# A nanobody against a Thermoflexus translational repressor

A phenylalanine on a β-strand near the N-terminus was the landmark of this site, offering both an aromatic ring and backbone groups able to hydrogen-bond. It belonged to a cytotoxic translational repressor from a Thermoflexus toxin-antitoxin stability system, and the binder was a 124-residue nanobody. All structures and binding changes were computed, and none was confirmed by experiment.

Target sequence: MLTIRFSRKALKDLERLPTKHRQQILEHIALLAEEANPRLTKIRHDRGLLLSHRAGEYRLYVQRGRGLLQILGIRKRNDAYR

Starting nanobody: EVQLVESGGGLVRAGGSLRLSCAASLRTFDLSKYNVGWFRQDPGKEREFVAAIIVKYNFTSYPDSVKGRFTISKDNARNAVYLQMNNLKPEDTAVYYCAVMDEFSSDPDDVDYWGQGTQVTVSS

Predicted starting complex, target first:
């Protein structure tokens, strides 16, 4: 199980979410920390592995390493532009 | 100036339980607006992460060493945060510190305010 950290930006992103969605996002993050093979998509490698995870209407931006799951940001998916 | 006050430490036999409490010395310092953690320290070693809570959202994180045995919780009515420690082991013997952070972090260098500490001793 990974130890969970939130960046200051991720905490501000959490605060802006509707309450029901925030609770769902927090539950997803807890499960991500426990999963052996989470569904993560690579985005960047140059300063560490930046990953994203789809959580309903939202996308989580995370980094993993050294027993940590660091939450860097949370953004609403914009399905209207697909 | 705010101070964090820990209580509930003491001597307990292995397999026993303790509940630590953390409260702010000033009533106006609302813990529910912060992230709160517990760290512990053996003499001559660095402080070790034990638990943290985003008080506002009741979201918690633990390292593997205490998972399933320790529970961090909040009491907004009493402006307090607790650490329930069950199935205690001799290796849990340490000074336990309450910590307040703007970030949600397991790194002692990210702590903004430390308590004075409370001794927990677990005998065989």
């Amino acid at each position: 199980m990974l130890t969970i950290r939130f960046s200051r930006k991720a905490l501000k992103d959490l605060e802006r979410l509707p309450t029901k969605h925030r609770q769902q996002i927090l539950e997803h993050i807890a499960l991500l920390a426990e999963e052996a093979n989470p569904r993560l998509t690579k985005i960047r490698h140059d300063r560490g592995l930046l990953l994203s995870h789809r959580a309903g209407e939202y996308r989580l931006y995370v980094q993993r390493g050294r027993g940590l799951l660091q939450i860097l940001g949370i953004r609403k998916r914009n399905d209207a532009y697909r | 100036e705010v101070q964090l006050v820990e209580s509930g430490g003491g001597l307990v036999r292995a397999g026993g339980s303790l509940r630590l409490s953390c409260a702010a010395s000033l009533r106006t310092f609302d813990l529910s607006k912060y992230n709160v953690g517990w760290f512990r320290q053996d003499p001559g070693k660095e402080r070790e992460f034990v638990a943290a809570i985003i008080v506002k959202y009741n979201f918690t994180s633990y390292p593997d060493s205490v998972k399933g045995r320790f529970t961090i919780s909040k009491d907004n009515a009493r402006n307090a945060v607790y650490l329930q420690m069950n199935n205690l082991k001799p290796e849990d013997t340490a000074v336990y510190y309450c910590a307040v952070m703007d970030e949600f972090s397991s790194d002692p260098d990210d702590v903004d305010y430390w308590g004075q500490g409370t001794q927990v001793t677990v005998s065989s």

Numbering runs sequentially along each chain, without an antibody scheme. Initially, the binder's CDR2 met the target's strand and helical residues, while CDR3 paired backbone to backbone with target Phe6. Each candidate was made from, and compared with, the best design so far, called the parent.

## S61A/S106F

Probably, S61A/S106F left the binder holding the target far less tightly. No reliable complex emerged. Alanine removed the CDR2 hydroxyl that had bonded to the backbone of target Ile4, while phenylalanine added bulk where CDR3 had grazed target Thr3, Arg5 and Leu68. Either could have been responsible.

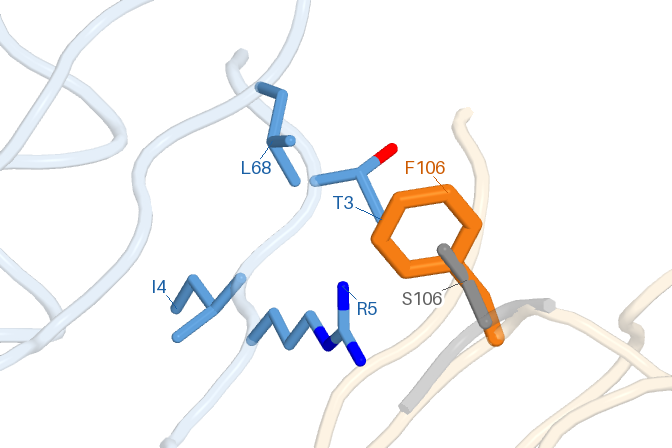
S106F beside target Thr3, Ile4, Arg5 and Leu68, with the old side chain gray, the new one orange and target residues blue. The close-ups each come from a single predicted structure, whose polar contacts are dashed; the discussion ignores those that don't recur across predictions.

## S61Q/D102I

With S61Q/D102I, predicted binding went up. Gln61 kept the hydrogen bond to target Ile4 and, being longer, also lay against Thr3 and Ile4. In CDR3, Ile102 surrendered a salt bridge to target Arg8, but neighboring Glu103 gained one to Arg5. The substitutions could not be credited separately, and both were carried forward.

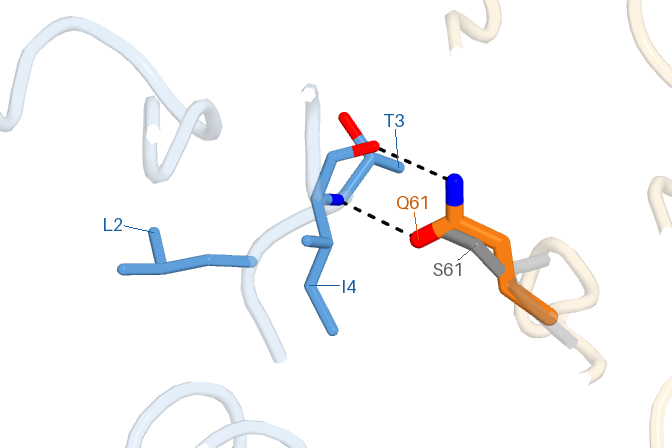
S61Q with target Leu2, Thr3 and Ile4.

## F104Y/S106K

In the F104Y/S106K variant, predicted recognition was far poorer than in the parent. The model could not place the binder with confidence. Phe104 had paired with target Phe6, and Ser106 had hydrogen-bonded to target Thr3, a short-range contact that a long, charged lysine might not reproduce.

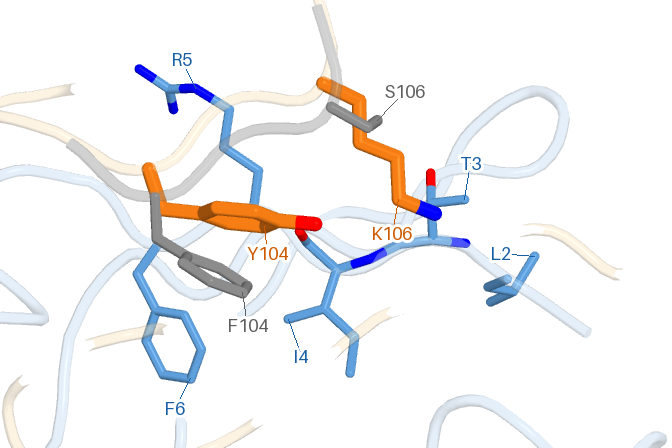
F104Y/S106K laid onto the parent's pose, near target Thr3, Arg5 and Phe6.

## F104Y/D109A

Given F104Y/D109A, modelled binding rose, and this candidate became the parent. Tyr104 retained both the backbone bond and the packing with target Phe6, while CDR3 position 109 made no lasting contact before or after. Framework Phe49 regained a contact with target Thr3, though the cause of the improvement remained unclear. Tyrosine's acceptance here pointed to S106K as the previous candidate's problem.

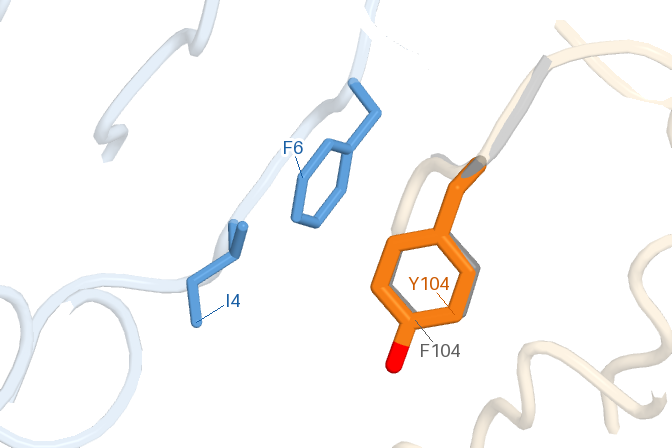
F104Y with target Ile4 and Phe6.

## K33D/Y104F

K33D/Y104F probably loosened the binder's hold. Position 33, in CDR1, had no steady target contact with either charge, and phenylalanine made the same contacts with target Phe6 as tyrosine. The contacts did not explain the decline.

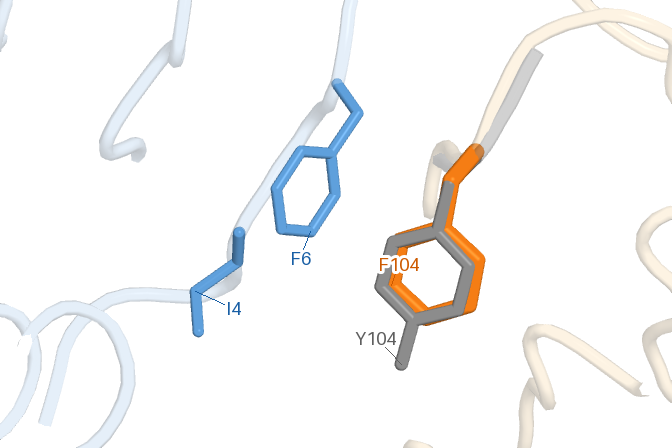
Y104F with target Ile4 and Phe6.

## I54W/F59L

For I54W/F59L, predicted binding went sharply down. No dependable binding arrangement was found. In CDR2, Ile54 had rested on target Phe6, and Phe59 had spanned Ile4, Phe6, Leu26 and Ala30. Tryptophan may have crowded this hydrophobic patch, or leucine may have covered too little of it.

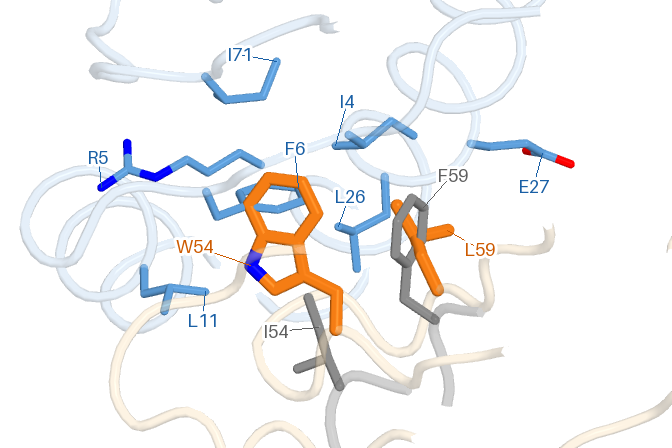
I54W/F59L laid onto the parent's pose, near target Ile4, Phe6, Leu11 and Leu26.

## Y104F/S105N

The Y104F/S105N variant was predicted to recognize the target less well than the parent. Asn105 leaned on target Arg5, which serine had only brushed, but binder Phe49 and Ser106 lost their contacts with Thr3. This second decline with Phe104 suggested a preference for tyrosine, although neither candidate isolated it.

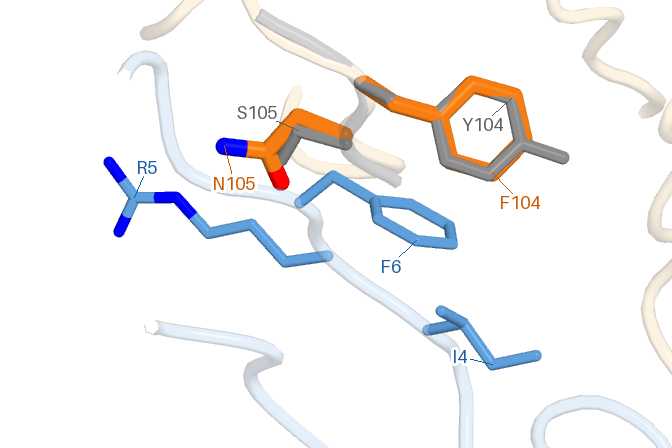
Y104F/S105N with target Ile4, Arg5 and Phe6.

## Q61S/Y104L

Computed binding, given Q61S/Y104L, dropped steeply. Both backbone-directed hydrogen bonds survived, but Ser61 lacked glutamine's packing against target Thr3 and Ile4, and Leu104 offered Phe6 no aromatic ring. Binder Ser106 also lost its bond to Thr3. Backbone recognition apparently needed side-chain support.

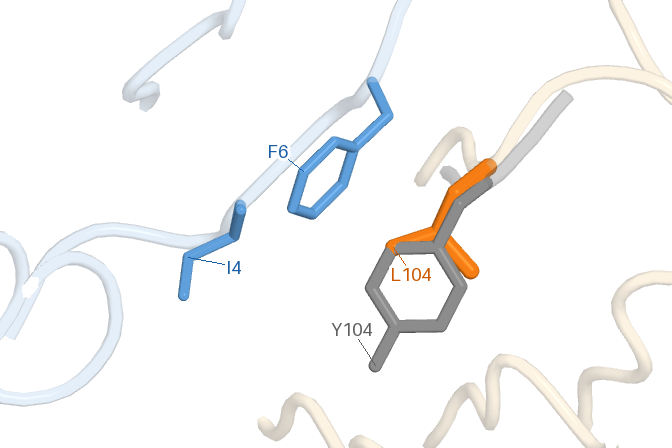
Y104L with target Ile4 and Phe6.

## F59L/E103D

Probably, F59L/E103D left the binder much more weakly bound. Its position on the target became uncertain. Glu103 had formed a salt bridge with target Arg5 and lain against Ser7 and Arg8, which the shorter aspartate might not reach. F59L had now appeared in two such candidates, casting suspicion on the loss of its ring.

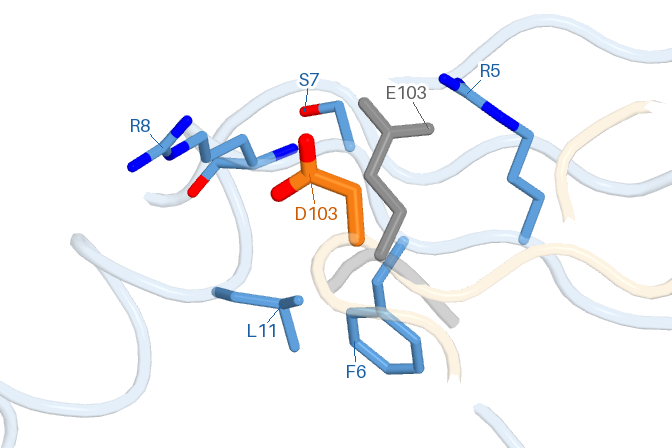
E103D laid onto the parent's pose, near target Arg5, Ser7 and Arg8.

## Y57W/Y104T

With Y57W/Y104T, predicted binding went far down. In CDR2, Trp57 added target Leu11 and Glu15 to tyrosine's contacts with Leu14, Arg22 and Leu26. Thr104 still touched target Phe6 but lost the backbone hydrogen bond. Wider coverage of the helical surface seemingly could not compensate, though tryptophan itself may have fitted poorly.

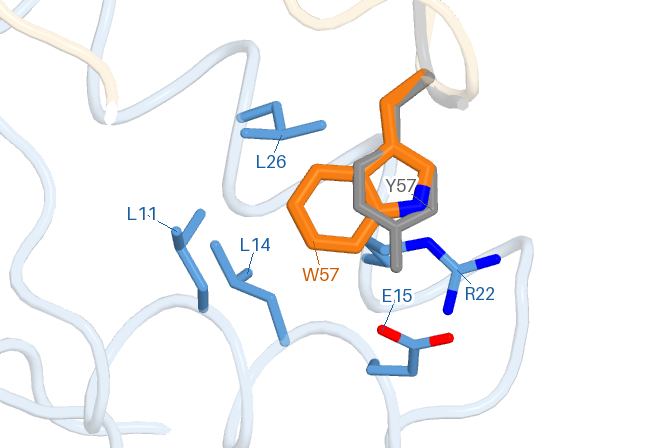
Y57W with target Leu11, Leu14, Glu15, Arg22 and Leu26.

## S105F/S106R

In the S105F/S106R variant, modelled recognition was much poorer than in the parent. No trustworthy complex was obtained. Two small serines beside the target strand had become bulky residues, removing the hydroxyl bonded to Thr3 and possibly bringing a positive charge near target Arg5. Every large replacement at position 106 had accompanied this result.

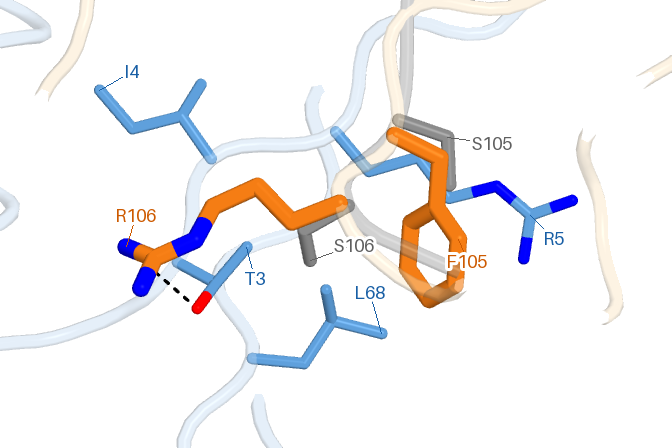
S105F/S106R with target Thr3, Ile4, Arg5 and Leu68.

## Y34K/E103I

Given Y34K/E103I, predicted binding rose, and both substitutions were kept. Ile103 exchanged glutamate's salt bridge for packing against target Arg5, Arg8 and Leu11. Arginine's hydrocarbon stem can support a nonpolar partner, which may explain the gain, and binder Asp110 provided a salt bridge to Arg5. Position 34, in CDR1, made no steady contact either way, but an indirect contribution remained possible.

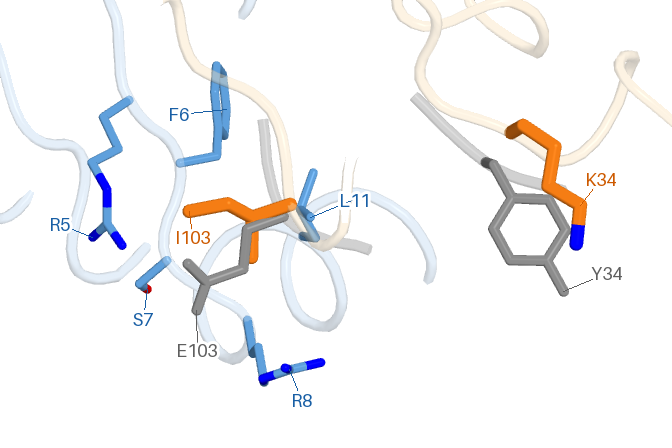
Y34K/E103I with target Arg5, Arg8 and Leu11.

## I102T/Y104L

I102T/Y104L probably weakened binding. Position 102 remained at the fringe of target Arg8, and Leu104 preserved tyrosine's contacts with Phe6, while binder Phe59 slipped from target Ala30. The result again fitted a preference for an aromatic ring at 104.

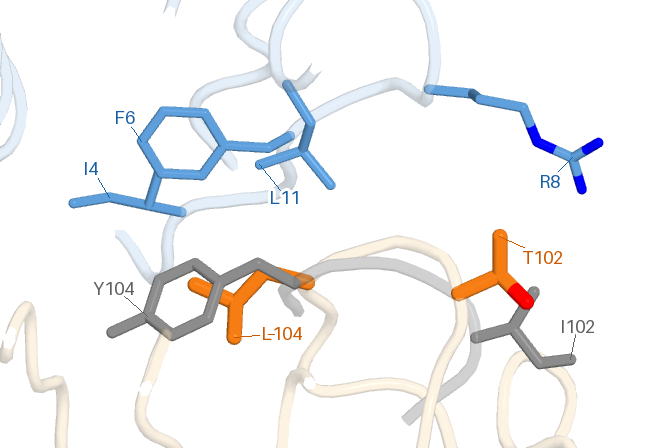
I102T/Y104L with target Ile4, Phe6, Arg8 and Leu11.

## Y57F/D110G

For Y57F/D110G, computed binding went down markedly. Phe57 kept its helical contacts and added others, including a backbone hydrogen bond to target Gln23. Glycine, however, abolished the CDR3 salt bridge to target Arg5. Binder Phe59 also left Ile4 and Phe6, and binder Asp64 approached the like-charged target Glu34, suggesting a shifted interface.

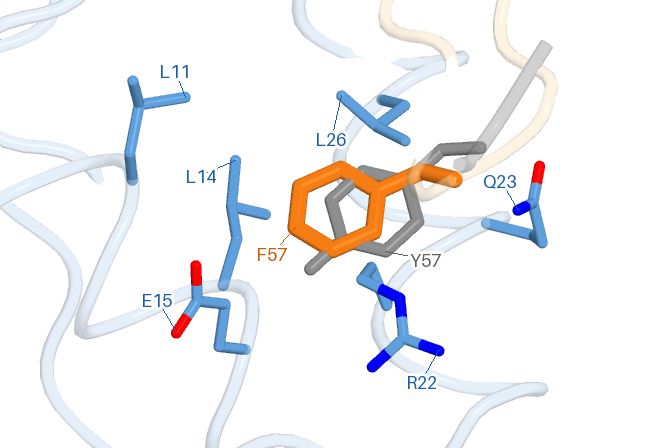
Y57F with target Leu14, Glu15, Arg22, Gln23 and Leu26.

## Y57F/I102Y

In the Y57F/I102Y variant, predicted recognition was poorer than in the parent. Phe57 again added target Glu15 to its contacts, and Tyr102 only skimmed Arg8 and Leu11, while packing on Thr3 and Ala30 was lost elsewhere. The milder decline, with Asp110 intact, suggested that its removal had deepened the previous loss.

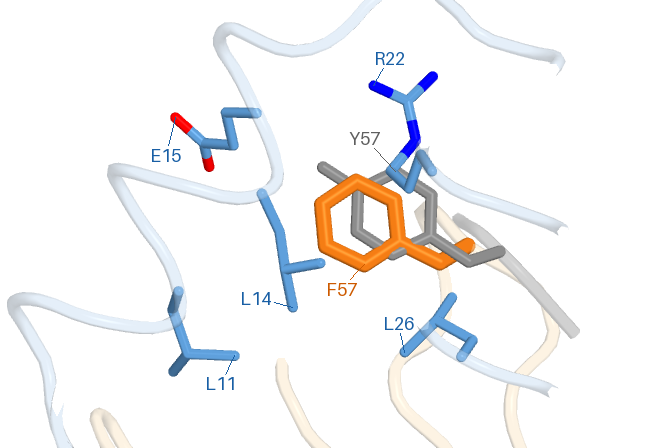
Y57F with target Leu11, Leu14, Glu15, Arg22 and Leu26.

## K33E/Q61S

Modelled binding, given K33E/Q61S, dropped. Position 33 still made no steady contact, whereas Ser61 scarcely reached target Ile4, losing glutamine's hydrogen bond and packing. That offered a plausible cause, although both acidic replacements of binder Lys33 had accompanied declines.

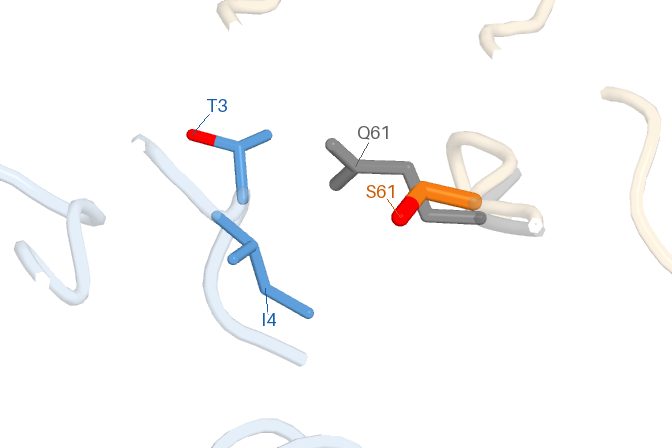
Q61S with target Thr3 and Ile4.

## The resulting design

The best design carried Y34K/S61Q/D102I/E103I/F104Y/D109A. It was predicted to bind far better than the starting nanobody, with a confidently modelled interface.

Final sequence: EVQLVESGGGLVRAGGSLRLSCAASLRTFDLSKKNVGWFRQDPGKEREFVAAIIVKYNFTQYPDSVKGRFTISKDNARNAVYLQMNNLKPEDTAVYYCAVMIIYSSDPADVDYWGQGTQVTVSS

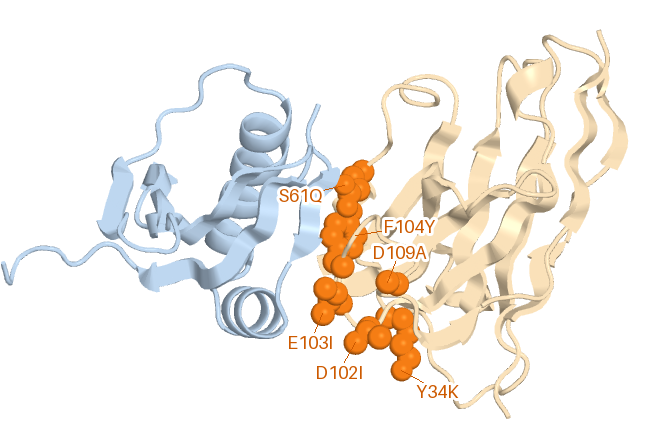
The final complex, with the target pale blue, the binder pale orange and side chains that differ from the start as orange spheres.

## What the target wanted

The predictions favored a binder that combined hydrogen bonding with packing along the target strand: Gln61 at Ile4, Tyr104 at Phe6 and a small Ser106 at Thr3. Aromatic Phe59 and Tyr57 covered the adjoining hydrophobic surface. Target Arg5 was best served by nonpolar Ile103 together with acidic Asp110, while binder Lys56 and Lys67 formed salt bridges with target Glu15 and Glu34.

The predictions disfavored bulk at binder position 106, a smaller residue at 59 or 61, replacement of either interface tyrosine, and loss of the charge at 110. Because substitutions always came in pairs, these preferences remained inferences.